An aspartate on one strand marks this site, offering a negative charge beside a run of hydrophobic side chains. The target is an unannotated protein from an Actinomycetes bacterium, possibly a single domain of it, and the binder is a 66-residue helical minibinder. All structures here are computed, and every outcome is a prediction made at the modelled interface rather than a measurement.

Target sequence: MGVDRSMSESEDIIDFRMVELIDVNVPLPSQYAVVQLSELESPFRIVSVPIGLAEGAAVALARENDIGVRPTTHELFSDVLERLNVDVIALRITALVEGTFQAELDLMSPKGREILACRPSDGFILCLRQSVPAPILVNAAILESENPNLEN

Starting binder: RPPLREYAALYAQYFGSAGLSEEEMERLIEAIVDRIERFNGEPFSPEEKEELRSFLREKMRAKRQQ

Predicted starting complex, target first:
């Protein structure tokens, strides 16, 4: 018996909420795009994640499953992961620190599980571009702080 | 052996709200099982595969139904 990592995670457990990427907006002439994520379950809170302008365009193309004449870096990266049997299990948005969203890719391969820090933009694109799109999760604390009008 | 049910539960929760037809759901379940098998370190037995399919199917159908 005993406490292993799967059972006794009573300390420092982040409550993650599953979200759907529902929109990406590139408001010209702005220097950034905005990704909107919505909780899949009640209370259906929303968080807006600013990302780079070019990355916003890449997210938009990924949502349409649009493949250009020449693969972009993200398309190539996704293809490399697939060919090397590396699966994106999930993207987790773990923290919002001084206006910057922190994210991690949760990866699985035959050699084991890896968790890598990443930009949210890269994570969004890789999740969307994978043949079975990977789930996106957000720390509930972020959802609470970004949705104060829903306080109960 | 990794806790494969937890891994599968993420996918079932994520896709269970997508309003998939039965045919679409079955195709997705097969794709998910194939991906999980690639990372298991050894092939699933037919019984293990069917257990995983049934788990995914049950979870995804439960999400569609109120």
């Amino acid at each position: 018996m005993g406490v292993d990592r799967s059972m006794s995670e009573s300390e420092d457990i982040i409550d993650f909420r599953m979200v759907e990427l529902i929109d990406v907006n590139v408001p010209l002439p702005s220097q950034y795009a905005v990704v909107q994520l919505s909780e899949l379950e009640s209370p259906f809170r929303i968080v807006s994640v600013p990302i780079g302008l070019a990355e916003g365009a890449a997210v938009a193309l990924a949502r349409e499953n649009d493949i250009g004449v020449r693969p972009t870096t993200h398309e190539l990266f996704s293809d490399v992961l697939e060919r090397l049997n590396v699966d994106v299990i999930a993207l987790r948005i773990t923290a919002l620190v001084e206006g910057t969203f922190q994210a991690e890719l949760d990866l699985m391969s035959p050699k084991g599980r890896e968790i890598l820090a990443c930009r949210p933009s890269d994570g969004f694109i890789l999740c969307l571009r994978q043949s079975v799109p990977a789930p996106i999760l957000v720390n509930a604390a972020i959802l609470e702080s970004e949705n104060p009008n829903l306080e109960n | 052996r990794p806790p494969l049910r937890e891994y599968a539960a993420l996918y079932a929760q994520y896709f269970g709200s997508a309003g998939l037809s039965e045919e679409e759901m079955e195709r997705l379940i097969e794709a998910i099982v194939d991906r999980i098998e690639r990372f298991n370190g050894e092939p699933f037995s037919p019984e293990e595969k069917e257990e995983l399919r049934s788990f995914l199917r049950e979870k995804m159908r439960a999400k569609r139904q109120q």

That aspartate, the target's Asp87, meets binder residues from both the first and second helices. Each candidate carries one or two binder mutations and is compared with the reference, the best design up to that point.

## Candidate 1: L10V

Binder Leu10, in the first helix, rests against target Met18 and Leu137. With L10V, predicted binding trails that of the reference, and the mutation is dropped. No reliable pose emerges, but the shorter valine may fail to reach these hydrophobic partners.

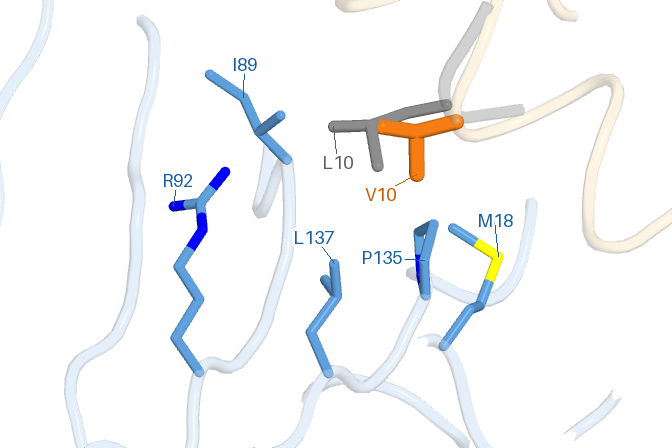
L10V, laid onto the earlier design's pose near target Met18 and Leu137, with the old side chain gray, the new one orange and target residues blue. Throughout, dashed lines are the polar contacts of just the one model drawn; a bond that most other predictions lack is treated as absent in the text.

## Candidate 2: Y7F

Binder Tyr7, a turn earlier, lies against target Ile89. With Y7F, the binder is predicted to hold the target less firmly, so tyrosine stays. The pose is uncertain. Only the hydroxyl is removed, which suggests a polar role that the starting contacts do not show.

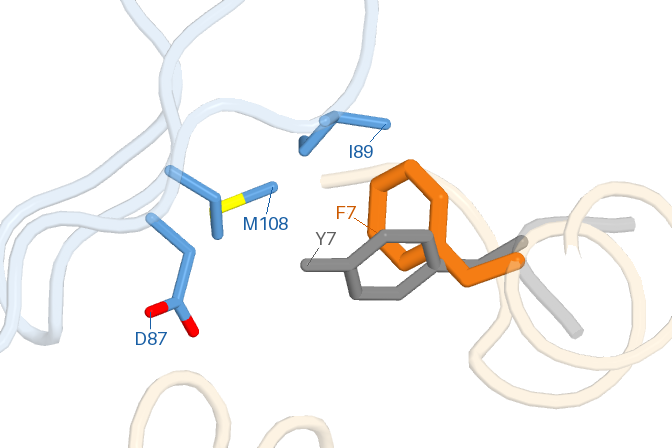
Y7F beside target Asp87, Ile89 and Met108.

## Candidate 3: L28I and R35F

Both positions lie in the binder's second helix. Leu28 grazes target Val132. Arg35 forms a salt bridge with target Asp87 and hydrogen bonds to Gln130 and the backbones of Val88 and Val132. The computed effect of L28I with R35F is unfavorable, and neither is kept. Phenylalanine cannot supply those polar bonds, but without a dependable pose or separate tests, the loss cannot be assigned to either mutation.

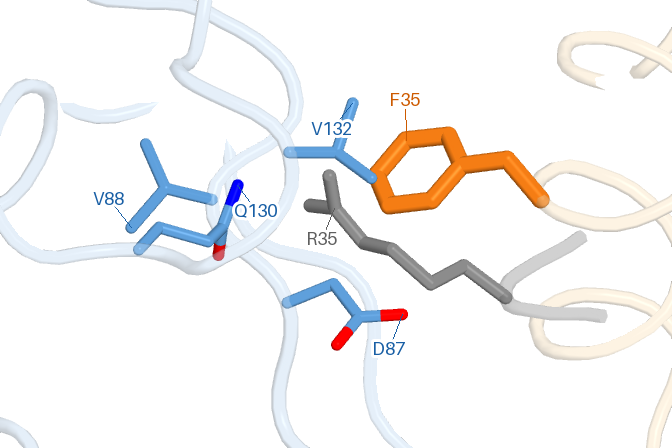
R35F among target Asp87, Val88, Gln130 and Val132.

## Candidate 4: R35A

R35A alone trims the binder arginine that links target Asp87 to the loop around Val132. It weakens predicted affinity and is discarded. The model finds no convincing placement, though alanine presumably lacks both the reach and the charge to bridge strand and loop.

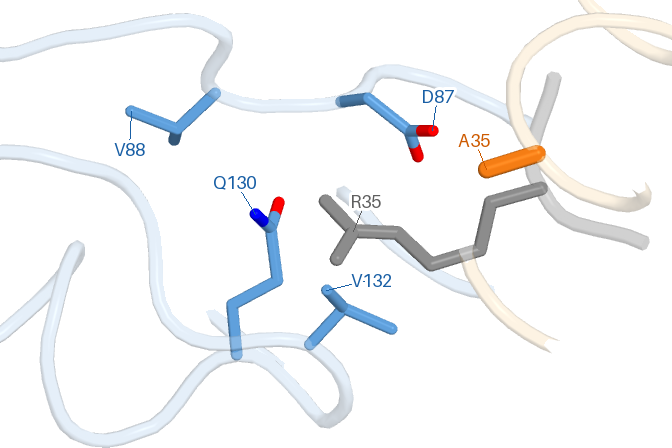
R35A facing target Asp87, Val88, Gln130 and Val132.

## Candidate 5: Y14W and R35K

Binder Tyr14, in the first helix, covers target Met18, Leu40, Ala134 and Pro135, while Arg35 pairs with target Asp87. Together, Y14W and R35K come out affinity-neutral in the prediction, leaving the reference unchanged. Keeping a large ring and a positive charge may be enough, but the pose is unreliable and the two effects could offset each other.

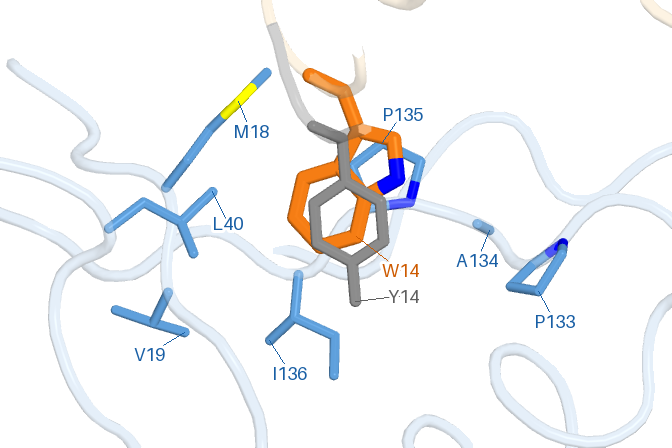
Y14W near target Met18, Leu40, Ala134 and Pro135.

## Candidate 6: Y14I

Y14I puts a branched aliphatic side chain where the binder's ring spans target Met18, Leu40 and Pro135. It reduces predicted binding and is set aside. With no trustworthy pose, one can only infer that isoleucine, short and branched near the backbone, fits this patch poorly.

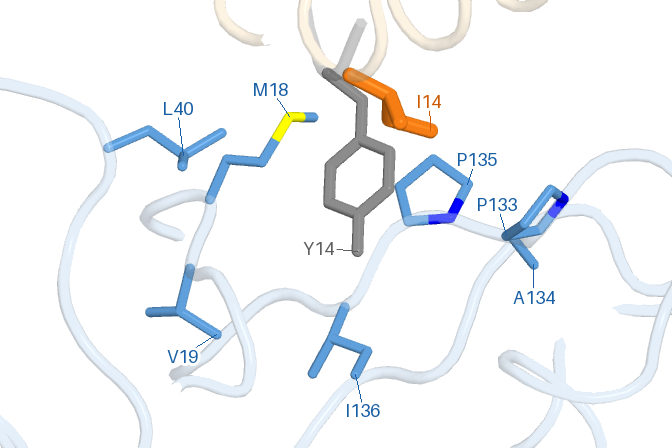
Y14I, laid onto the earlier design's pose near target Met18, Leu40 and Pro135.

## Candidate 7: R38M

Binder Arg38, in the second helix, makes a salt bridge with target Glu82. Predicted binding with R38M resembles that of the reference, which stands. Methionine leans on target Asn85 instead, so the salt bridge seems either to add little or to be offset by this packing.

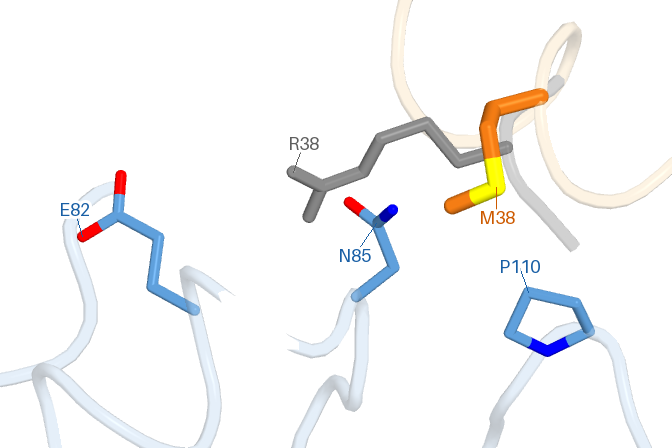
R38M near target Glu82, Asn85 and Pro110.

## Candidate 8: F15Y

Binder Phe15, in the first helix, sits against target Val132. With F15Y, the binder is expected to grip the target far more firmly, and this becomes the reference. The ring keeps its contact, and the added hydroxyl reaches the backbone of target Pro133. Proline has no backbone NH but offers a carbonyl, and bonding to it probably secures the ring against the loop.

Other contacts shift too. Binder Pro3 meets target Met108 and Arg113, binder Glu6 comes near the like-charged target Asp106, and binder Arg35 loses its hydrogen bond to target Gln130.

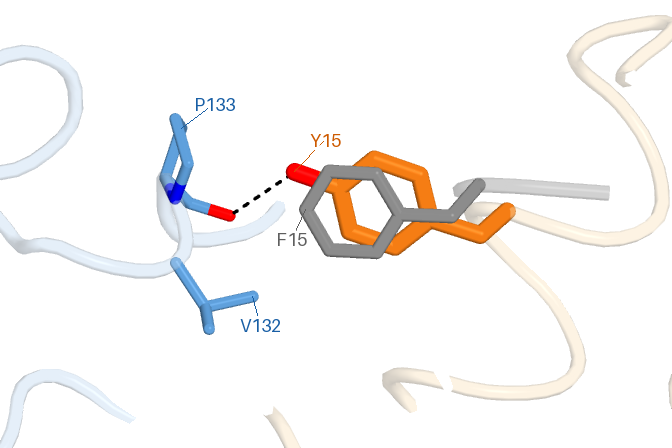
F15Y beside target Val132 and Pro133.

## Candidate 9: R1S

Binder Arg1, at the amino terminus, has no lasting contact with the target. The computed effect of R1S is favorable, and the variant becomes the reference. Serine makes no steady contact either, while binder Pro2 and Pro3 lose their packing on target Met108, and Pro3 also leaves Arg113. These contacts do not explain the gain.

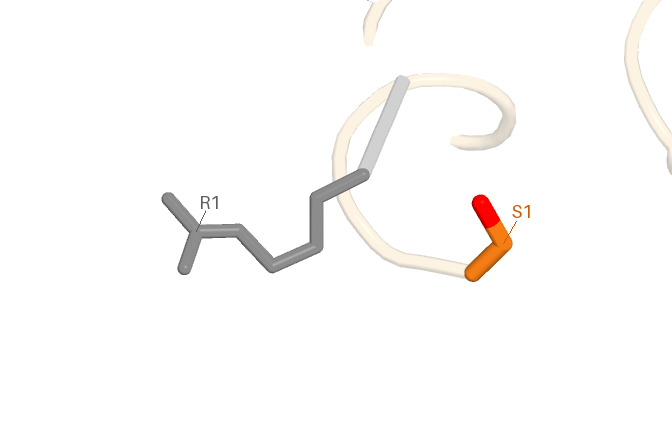
R1S, with the old binder laid onto the new pose and no target residue close enough to draw.

## Candidate 10: R35Q

In the current reference, binder Arg35 forms salt bridges with target Glu82 and Asp87, bonds to Ser131 and lies along Gln130 and Val132. R35Q sharply weakens predicted affinity, so arginine stays. Glutamine keeps the packing and bonds to the Val132 backbone, but the salt bridges are gone. Binder Glu6 also loses its pairing with target Arg92, and new contacts from binder Leu10 and Tyr14 do not compensate. Positive charge appears to matter here, consistent with lysine being tolerated alongside Y14W.

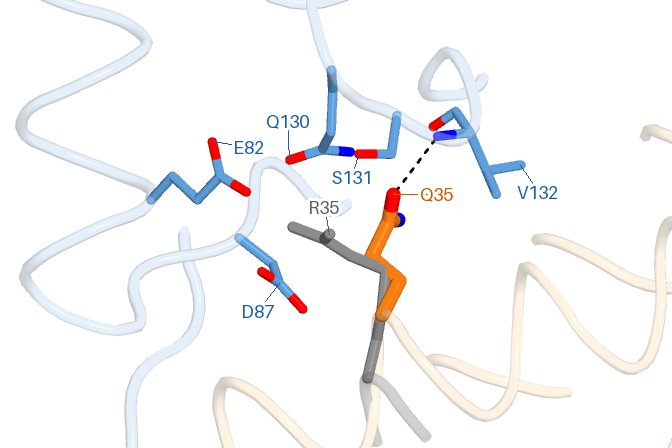
R35Q among target Glu82, Asp87, Gln130, Ser131 and Val132.

## Candidate 11: Y11K

Binder Tyr11, in the first helix, nestles among target Ile89, Val132, Ala134 and Pro135, with hydrogen bonds to Gln130 and the Val88 backbone. Y11K is predicted to be strongly affinity-reducing and is not kept. Lysine retains only the backbone bond, and binder Arg38 loses a salt bridge to target Asp87. A thin, charged chain is probably a poor filler for this largely hydrophobic hollow, even with an acid nearby.

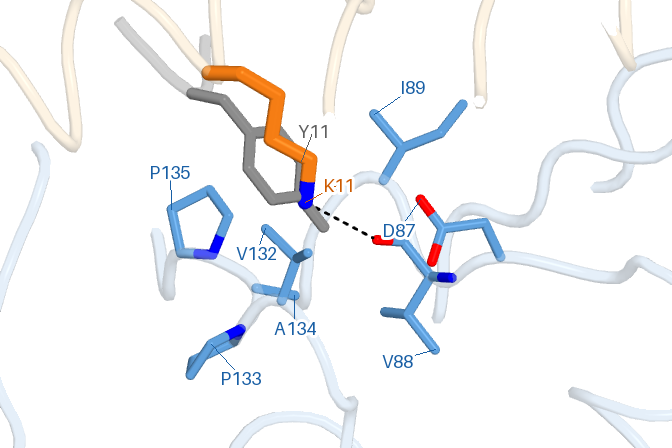
Y11K among target Val88, Ile89, Val132, Ala134 and Pro135.

## Candidate 12: Y14F

Y14F removes the hydroxyl from the binder ring lying on target Met18, Leu40 and Pro135. It does not appreciably alter predicted binding, and the reference stands. Phenylalanine touches the same residues, suggesting that this position contributes mainly through packing.

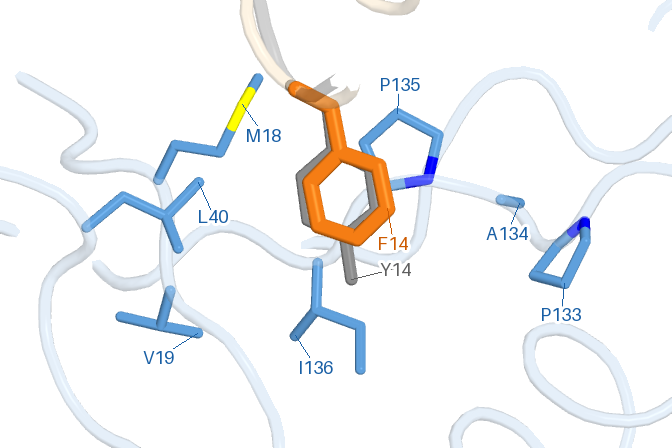
Y14F against target Met18, Leu40 and Pro135.

## Candidate 13: Y15L and R35S

Binder Tyr15 engages target Val132 and the Pro133 backbone, while Arg35 pairs with target Glu82 and Asp87. With Y15L and R35S, predicted binding falls far behind the reference, and both are dropped. No credible pose is found. Leucine lacks the hydroxyl and serine the charge, so either or both could be responsible.

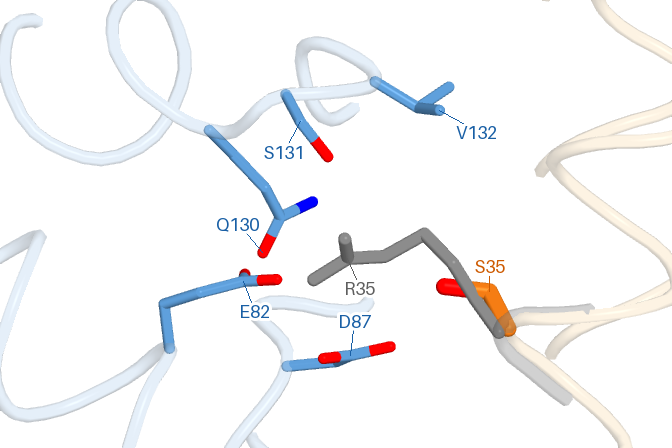
R35S, laid onto the earlier design's pose near target Glu82, Asp87 and Val132.

## Candidate 14: Y7I

Binder Tyr7 now hydrogen bonds to target Asp87 and packs against it, Ile89 and Met108. With Y7I, the modelled hold on the target is much looser, so tyrosine stays. Isoleucine keeps the hydrophobic partners but loses Asp87. Binder Tyr11 shifts from target Val88 and Ile89 toward Asp87, and binder Glu6 parts from target Arg92. Taken with Y7F, this suggests that the hydroxyl matters as well as the packing.

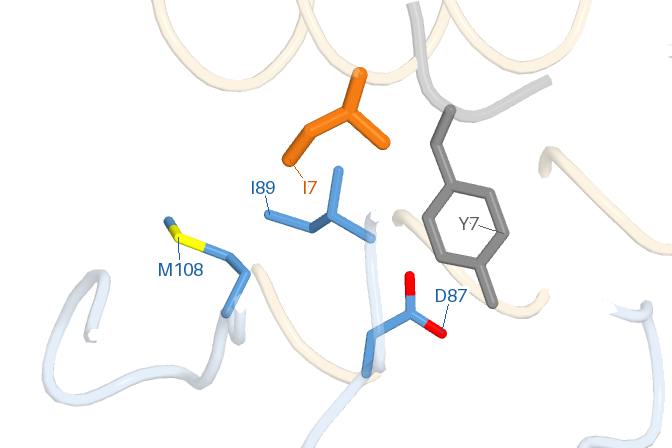
Y7I beside target Asp87, Ile89 and Met108.

## Candidate 15: P3E

Binder Pro3, at the start of the first helix, only brushes target Met108. The computed effect of P3E is essentially nil, and the reference is unchanged. Glutamate rests against target Arg113 without forming a salt bridge, which may explain why the complementary charge brings no clear benefit.

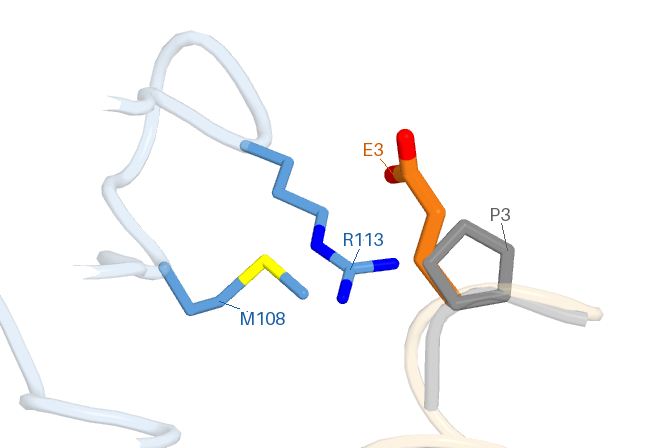
P3E near target Met108 and Arg113.

## Candidate 16: P3E and S17L

This candidate combines P3E, where the binder's proline skims target Met108, with S17L, further along the same helix, where serine touches target Leu40. The pair improves predicted affinity and becomes the reference. Glu3 again meets target Arg113, and Leu17 packs on target Leu40 and Glu41. Binder Tyr14 gains a bond to the target Val19 backbone, while binder Leu10 leaves target Met18. Since P3E alone is neutral, the likely source is leucine's broader nonpolar contact, although S17L is not tested without it.

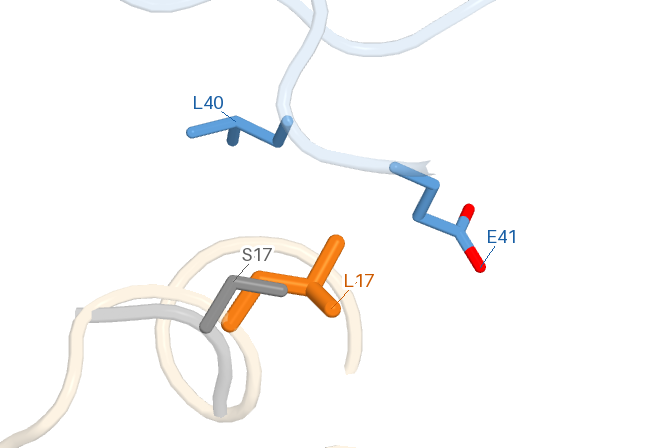
S17L against target Leu40 and Glu41.

## Candidate 17: Y14M and L17H

Binder Tyr14 covers target Met18, Leu40 and Pro135 and bonds to the Val19 backbone, while binder Leu17 lies on target Leu40 and Glu41. Y14M with L17H is predicted to be about affinity-neutral and is not adopted. Met14 shifts onto target Pro133, Ala134 and Pro135. His17 keeps leucine's partners and adds a hydrogen bond to Glu41, and binder Leu10 regains target Met18 and Leu137. Gains and losses may balance, but the two mutations cannot be separated.

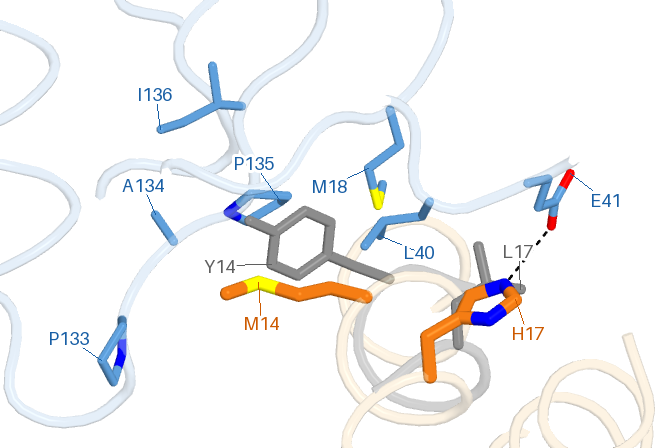
Y14M and L17H near target Met18, Leu40, Glu41 and Pro135.

## The resulting design

The best design is candidate 16, carrying R1S, P3E, F15Y and S17L. Its predicted binding is far better than that of the start, and its interface is modelled with confidence.

Final binder: SPELREYAALYAQYYGLAGLSEEEMERLIEAIVDRIERFNGEPFSPEEKEELRSFLREKMRAKRQQ

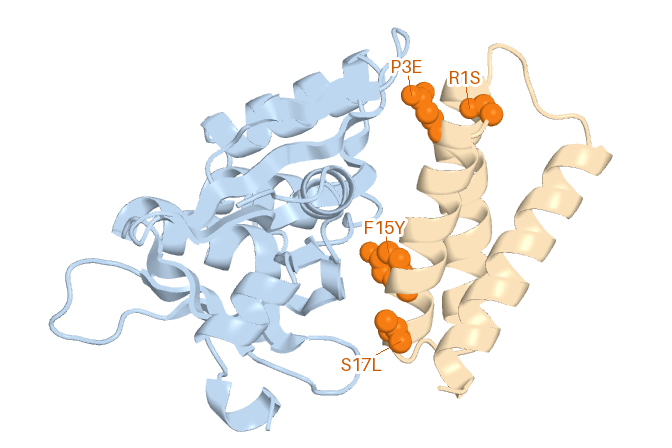
The final complex, with the target pale blue, the binder pale orange and side chains that differ from the start as orange spheres.

## What this target wants

The predictions favor an interface carried by binder positions 7, 11, 15 and 35. Tyrosine suits the first three, pairing a ring for packing with a polar tip: Tyr7 reaches target Asp87, Tyr11 fills the hollow between target Ile89 and Pro135, and Tyr15 bonds to the target Pro133 backbone. Position 35 favors a long, positive side chain facing target Glu82 and Asp87, with arginine the best supported.

The patch around target Met18 and Leu40 is more permissive. Binder position 14 accepts tyrosine or phenylalanine, and tryptophan or methionine in paired mutations. Position 17 appears to favor something larger than serine. Binder positions 3 and 38 tolerate the changes tried, and serine is preferred to arginine at position 1 for reasons that remain unclear.

The predictions argue against removing the charge at binder position 35, losing the hydroxyl at 7 or 15, putting lysine at 11, or using valine at 10 or isoleucine at 14.